The target is a protein often found in Actinomycetes, clustered with signal peptidase and/or RNaseHII: MSAEELDNYEAEVELSLYREYRDVVSQFSYVVETERRFYLANAVQLIPHNSGNDVYYEVRMSDAWVWDMYRSARFVRYVRVITYKDVNIEELDKPDIIMPE

The starting binder is a nanobody (VHH): DVQLVESGGGLVQPGGSLRLSCAASGFTFEISNMGWFRQAPGKEREFIGAISWLTGRTYYADSEQGRFTISRDNSKNTLYLQMNSLRPEDTAVYYCAKARFPLLLRNGGDDADYWGQGTLVTVSS

Computed backbone of the complex, before any changes:
Amino acid sequence: MSAEELDNYEAEVELSLYREYRDVVSQFSYVVETERRFYLANAVQLIPHNSGNDVYYEVRMSDAWVWDMYRSARFVRYVRVITYKDVNIEELDKPDIIMPE
Amino acid sequence: DVQLVESGGGLVQPGGSLRLSCAASGFTFEISNMGWFRQAPGKEREFIGAISWLTGRTYYADSEQGRFTISRDNSKNTLYLQMNSLRPEDTAVYYCAKARFPLLLRNGGDDADYWGQGTLVTVSS
């Protein structure tokens, strides 16, 4: 496989992952961006820890979905991330659902 | 064949402004995290800032308070860096970068998947 063929393949996989994201995103209230991944989740707990001069963060998520193109099972029952780096947690806007009568 | 091509560099007087562009191809730009770095002669490559495709949040190096603004135009597959109030110490080669995660760009100089060739910015009177 040439370098060009590998690049094209990875771009195609990334698009497929984006389509999966679009299909599932409405099920979640929060996005969590960490150093290496982002997650969709409905329950998020951020726990700061102090150890001497060091501060690190523990992020706990239940029933999450992970953006990872190299992973076949992206729904995860429990995720715990330990990091010394920034974490971004944002509440997603949920569209109003209007059911036809 | 991922390609990142920076442009808009040049000679500018101190206090001036410059807008750099990064034209992207070979990947789906609108779902890519993008960032800017620079390297001055004799120094290590320095993170400037990044933008998350998912949230639109911009992240800047702590040293870059308010002078630089990152933006993107998905319809043109182009990343921008607006630089204002330029100083001689801003003289460097400026690089566009693609990464999977915006925080990696903020915290690591060489964690980007792909780099452009760079565009030279010279600030002198």
């Amino acid at each position: 496989m040439s370098a060009e063929e590998l690049d094209n393949y990875e771009a195609e996989v990334e698009l497929s992952l984006y389509r999966e994201y679009r299909d599932v995103v409405s099920q979640f209230s929060y996005v969590v961006e960490t150093e290496r991944r982002f997650y969709l989740a409905n329950a998020v707990q951020l726990i700061p820890h102090n150890s001497g001069n060091d501060v690190y963060y523990e992020v706990r998520m239940s029933d999450a979905w992970v953006w990872d193109m190299y992973r076949s099972a992206r729904f995860v029952r429990y995720v715990r991330v330990i990091t010394y780096k920034d974490v971004n947690i944002e509440e997603l806007d949920k569209p109003d659902i209007i059911m036809p009568e | 064949d991922v390609q990142l091509v920076e442009s808009g560099g040049g000679l500018v007087q101190p206090g001036g402004s410059l807008r750099l562009s990064c034209a992207a191809s070979g990947f789906t730009f609108e779902i890519s995290n993008m960032g800017w770095f620079r390297q001055a002669p004799g120094k290590e490559r320095e993170f400037i800032g990044a933008i998350s495709w998912l949230t639109g949040r911009t992240y800047y190096a702590d040293s870059e308070q308010g002078r630089f603004t990152i933006s993107r135009d998905n319809s043109k597959n182009t990343l921008y860096l607006q630089m204002n109030s330029l100083r001689p110490e801003d003289t460097a080669v400026y690089y566009c970068a693609k990464a999977r995660f915006p925080l990696l760009l903020r915290n690591g100089g060489d964690d980007a998947d792909y780099w452009g060739q760079g565009t030279l910015v010279t600030v002198s009177s």

On the target, the site combines a nonpolar patch (Y18, Y21, V31, F38, W67) with charged residues such as E14, E33, R36 and D86. Numbering runs sequentially along each chain, without an antibody scheme. All structures are modeled, and every verdict on binding is a prediction drawn from them, not a measurement. Each trial mutates the incumbent, the best binder so far, in its binding loops (CDRs).

## Trial 1

Is P to F at position 102 an upgrade? No, a predicted downgrade. This CDR3 proline has no steady target contact, yet phenylalanine leaves the binder without a reliable pose. Proline's rigid ring may help shape the loop.

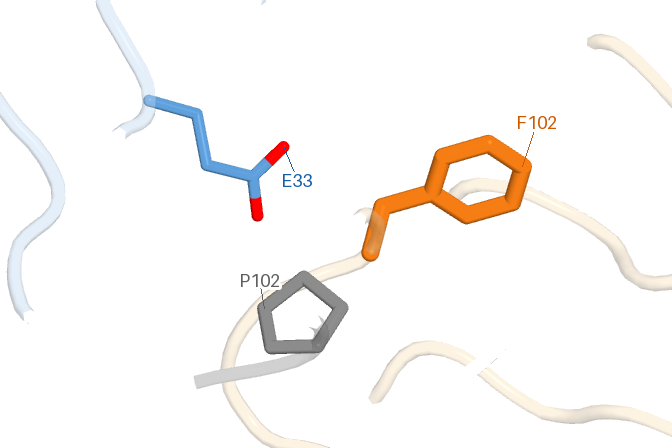
P to F at position 102 with target E33, showing the old side chain gray, the new orange and the target blue. Throughout, dashed lines are the polar contacts of just the one model drawn; the text follows the consensus of the predictions, so the two can differ.

## Trial 2

Is binding gained or reduced with F to W at position 101? Neither; predicted binding is about unchanged, so F101 stays. Either CDR3 ring rests against target R36 and R37, suggesting room for both. Elsewhere, salt bridges form to target E10 and E14, while binder R106 nears the like-charged target K85.

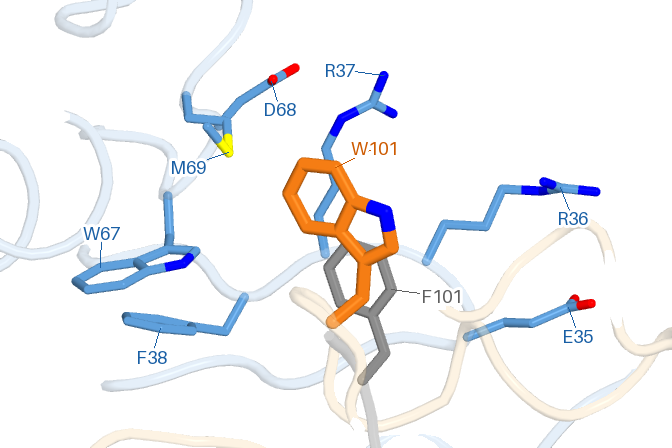
F to W at position 101, with target R36, R37 and W67.

## Trial 3

After L to F at position 104, does the binder bind more or less avidly? Far less avidly, the model suggests. In CDR3, L104 only grazes target E35, and the variant cannot be placed confidently. That slight contact does not explain the loss.

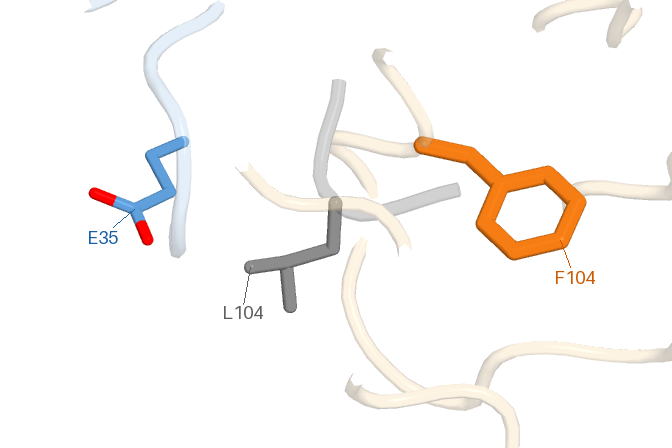
L to F at position 104, overlaid on the incumbent's pose, with target E35.

## Trial 4

Is L to S at position 54 an upgrade? No, a computed downgrade. This CDR2 leucine sits against target Y21, V31 and F38, whereas the serine variant has no dependable pose. A small polar side chain probably covers that greasy surface poorly.

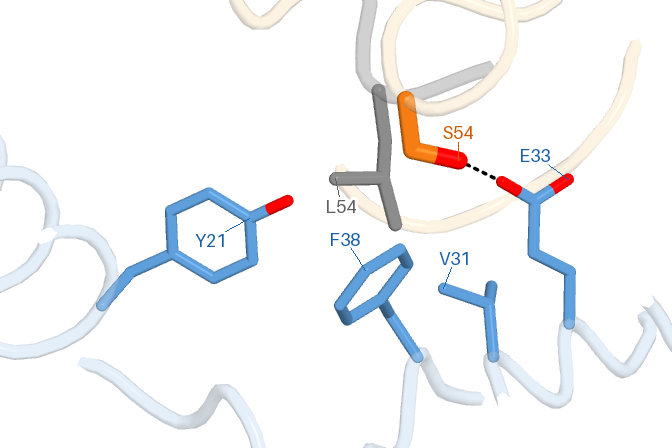
L to S at position 54, with target Y21, V31 and F38.

## Trial 5

Is binding gained or reduced with L to V at position 54 and N to D at position 107? Gained, by a large predicted margin, making this the incumbent. V54 keeps leucine's nonpolar partners and adds target E33, while neighboring binder T55 reaches target V31. Position 107, in CDR3, only brushes target K85 before and after. Compact valine may fit better, but neither mutation is tested alone.

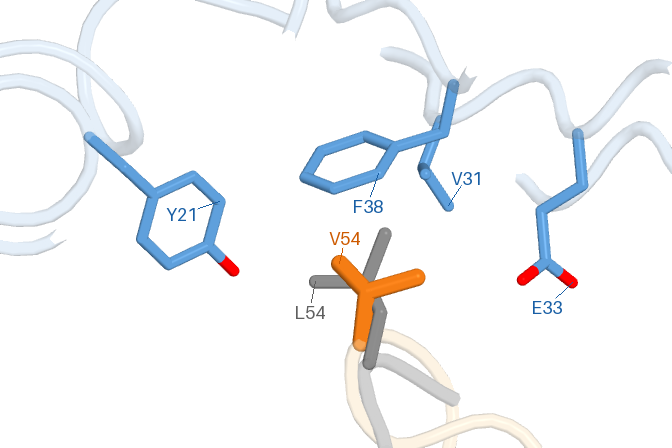
L to V at position 54, with target Y21, V31, E33 and F38.

## Trial 6

After P to F at position 102, does the new incumbent bind more or less avidly? Far less avidly, by prediction. Proline still lacks a steady partner, and phenylalanine again yields no trustworthy pose, consistent with a role for proline in loop shape.

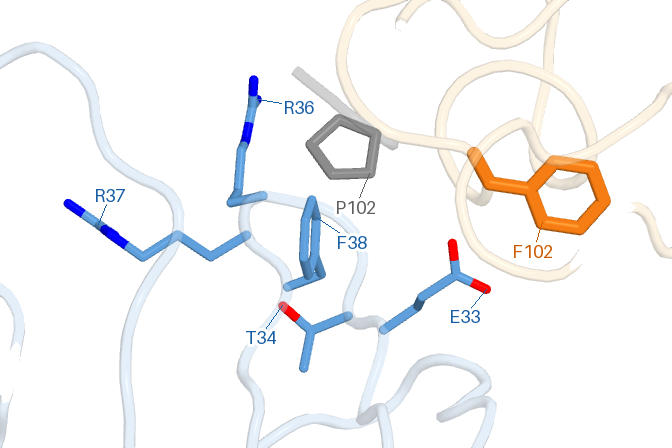
P to F at position 102, with target R36, R37 and F38.

## Trial 7

Is I to R at position 31 an upgrade? No, a large predicted downgrade. This CDR1 isoleucine lies against target E14 and Y18, and no clear pose emerges with arginine. Despite the nearby acid, a long charged side chain seems a poor substitute for compact packing.

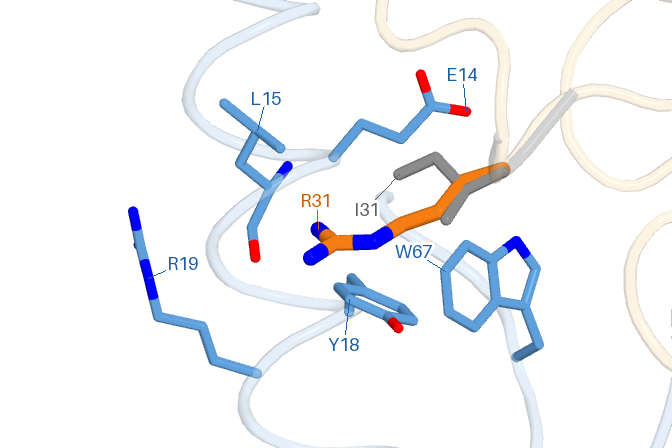
I to R at position 31, overlaid on the incumbent's pose, with target E14 and Y18.

## Trial 8

Is binding gained or reduced with T to V at position 28 and W to I at position 53? Greatly reduced in the model, with no reliable pose. In the incumbent, CDR1's T28 touches target L15, and CDR2's W53 nestles among target Y18, Y21, F38 and W67. Losing the broad ring is the likelier cause, though the mutations are not separated.

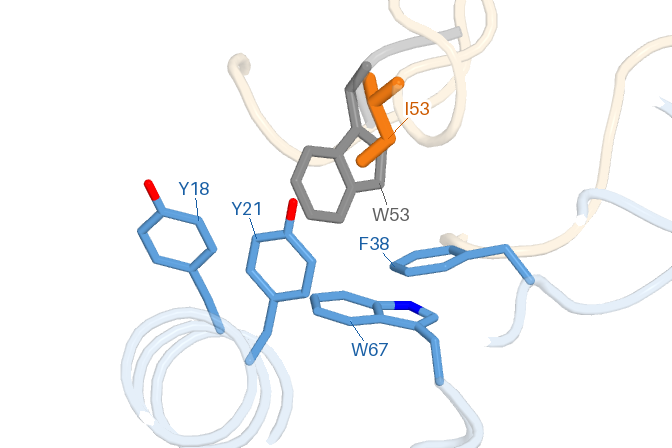
W to I at position 53, overlaid on the incumbent's pose, with target Y18, Y21, F38 and W67.

## Trial 9

After V to Y at position 54 and R to H at position 106, does the binder bind more or less avidly? Apparently neither; predicted binding is similar, and the incumbent stays. The pose changes, however. Y54 leaves valine's patch for target L17, W67 and M69, hydrogen bonding to the M69 backbone. Position 106, in CDR3, trades its salt bridge with target D86 for a glancing touch on target R22. The new contacts may offset those lost.

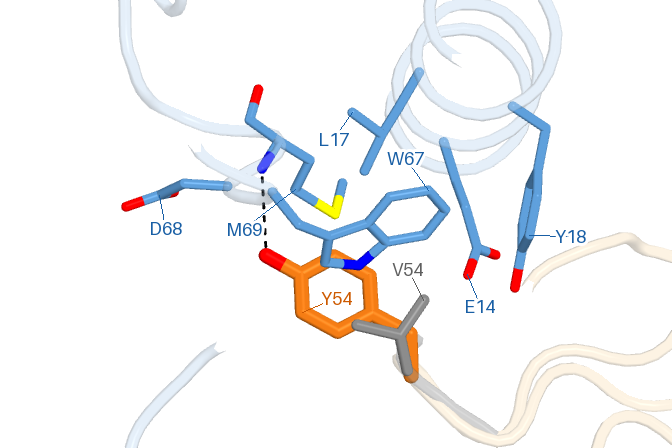
V to Y at position 54, with the incumbent overlaid on the new pose beside target L17, W67 and M69.

## Trial 10

Is T to D at position 28 with W to V at position 53 an upgrade? No, a large computed downgrade, leaving the pose uncertain. Valine probably cannot span the target's aromatic cluster as tryptophan does, and aspartate would put a charge beside target L15. Either could be responsible.

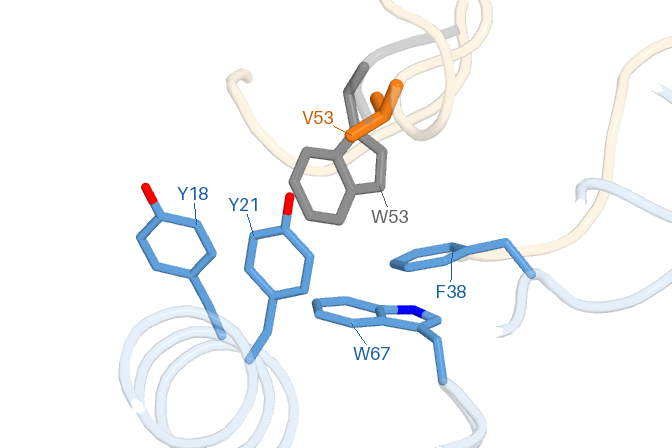
W to V at position 53, overlaid on the incumbent's pose, with target Y18, Y21, F38 and W67.

## Trial 11

Is binding gained or reduced with R to Q at position 57 and L to R at position 105? Reduced, by prediction. In CDR2, R57 leans on target N88, which glutamine only skims. In CDR3, L105 has no steady partner, while arginine pairs with target E35 but approaches target R36. Repulsion and lost packing may outweigh the new salt bridge.

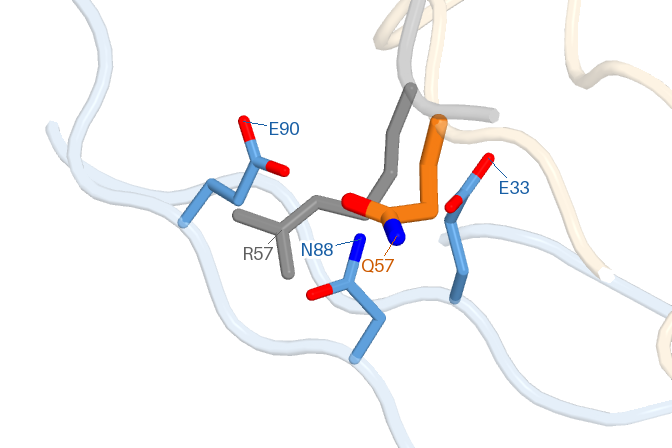
R to Q at position 57, with target E33, N88 and E90.

## Trial 12

After T to A at position 55, does the binder bind more or less avidly? Less avidly, the model suggests. This CDR2 threonine fits against target V31, E33 and E90 and hydrogen bonds to E33. Alanine hardly reaches them and has no hydroxyl, which plausibly explains the loss.

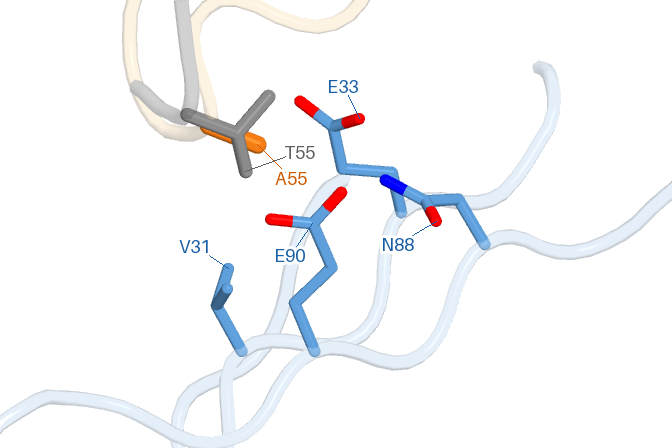
T to A at position 55, with target V31, E33 and E90.

## Trial 13

Is W to F at position 53 an upgrade? No, a predicted downgrade. Phenylalanine keeps target Y18, F38 and W67 but loses Y21, and binder R106 no longer pairs with target D86. Ring size appears to matter as well as aromatic character.

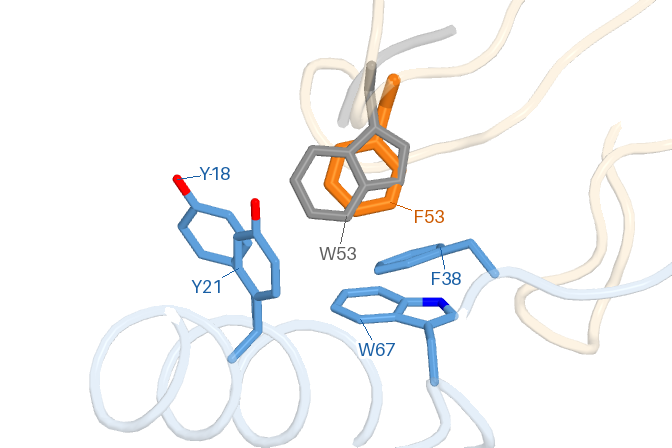
W to F at position 53, with target Y18, Y21, F38 and W67.

## Trial 14

Is binding gained or reduced with R to M at position 106? Neither; computed binding is about level, so R106 stays. Methionine gives up the salt bridge to target D86 and finds no steady partner. Binder Y59 loses its hydrogen bond to target E33, while binder Y114 settles against target D7. The bridge looks dispensable.

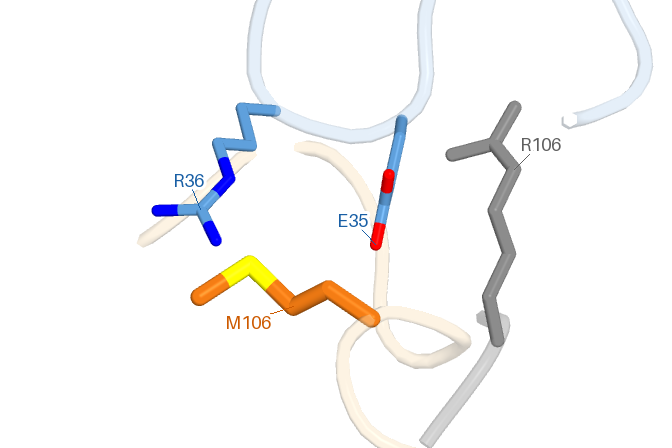
R to M at position 106, with the incumbent overlaid on the new pose beside target E35 and R36.

## Trial 15

After W to V at position 53 and L to Y at position 103, does the binder bind more or less avidly? Far less avidly in the model, with no convincing pose. Valine removes the ring that meets the target's aromatic cluster, and tyrosine adds bulk where CDR3's L103 meets target E35. Their separate effects are unknown.

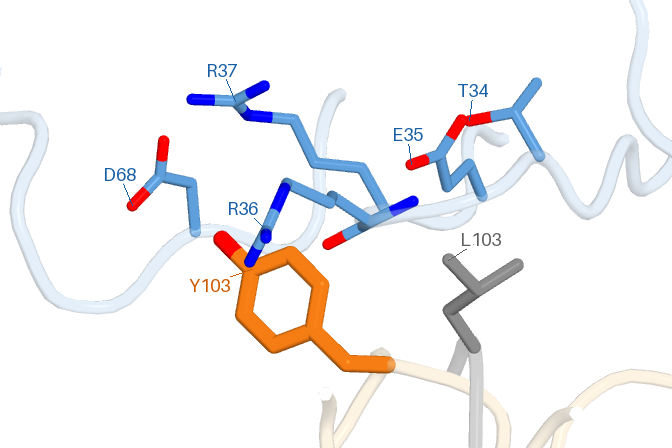
L to Y at position 103, overlaid on the incumbent's pose, with target T34, E35 and R36.

## Trial 16

Is L to G at position 103 an upgrade? Yes, a predicted upgrade, and it becomes the incumbent. Glycine gives up packing against target E35 and merely brushes target R36. Elsewhere some packing is lost, but binder R57 and K98 gain salt bridges to target D86 and E14, respectively. Removing the side chain may let the loops settle more favorably.

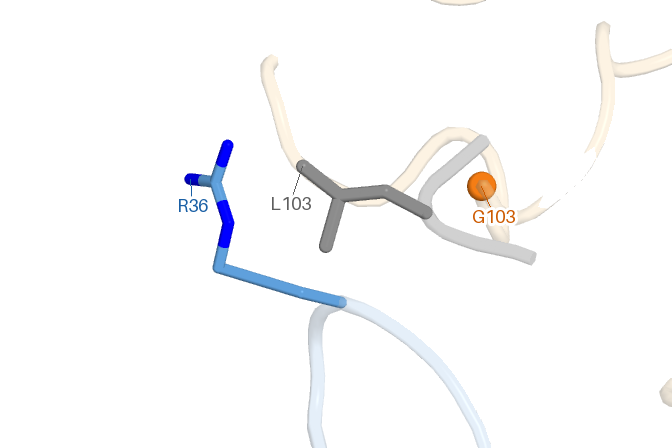
L to G at position 103, with the previous binder overlaid on the new pose beside target R36.

## Trial 17

Is binding gained or reduced with I to F at position 31 and Y to R at position 114? Reduced, by prediction. F31 keeps target Y18 and adds L15. In CDR3, however, arginine loses tyrosine's hydrogen bond and packing with target D7. That loss may dominate, though neither mutation is isolated.

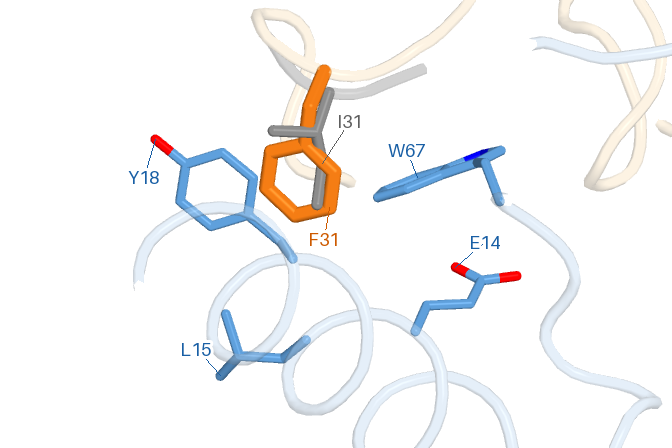
I to F at position 31, with target L15 and Y18.

## Trial 18

After T to V at position 55 and F to R at position 101, does the binder bind more or less avidly? Far less avidly, as modeled. V55 keeps target E90 but loses target V31 and the hydrogen bond to E33. R101 gives up target W67 and forms a salt bridge with target E14, while binder K98 loses its own. Both mutations may hurt, with one bridge merely replacing another.

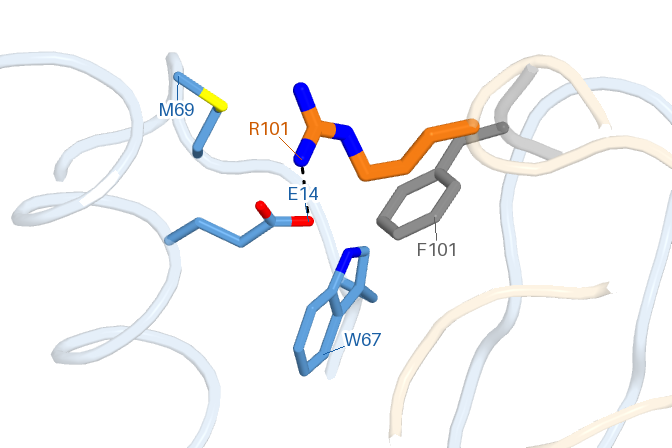
F to R at position 101, with the incumbent overlaid on the new pose beside target E14 and W67.

## What the target wants

The best design carries V54, G103 and D107 and is predicted to bind far better than the start, with a confidently modeled interface: DVQLVESGGGLVQPGGSLRLSCAASGFTFEISNMGWFRQAPGKEREFIGAISWVTGRTYYADSEQGRFTISRDNSKNTLYLQMNSLRPEDTAVYYCAKARFPGLLRDGGDDADYWGQGTLVTVSS

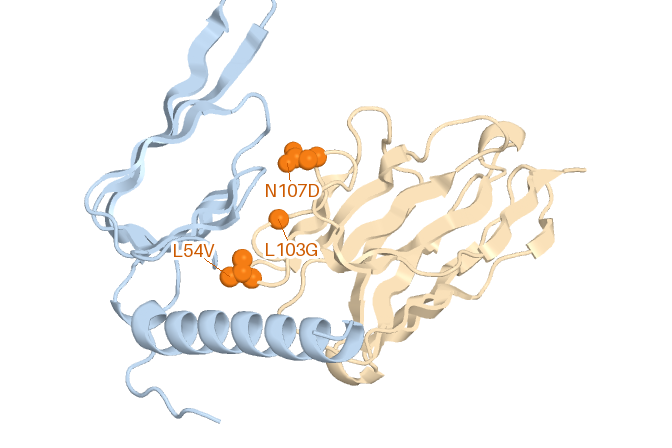
The final complex, with the target pale blue, the binder pale orange and mutated side chains as orange spheres.

The predictions favor a CDR2 anchor: tryptophan at 53 for the target's aromatic cluster, a nonpolar side chain such as valine at 54, and hydroxyls at 52, 55 and 59 for target E33. Around it, they favor isoleucine at 31, an aromatic ring at 101, proline at 102, glycine at 103, leucine at 104 and probably tyrosine at 114. Binder R57, K98 and D107 pair with target D86, E14 and R36, respectively.

They argue against shrinking binder positions 53 or 55, putting serine at 54 or arginine at 31, and placing phenylalanine at 102 or 104. A new salt bridge does not ensure better predicted binding when packing is lost alongside it.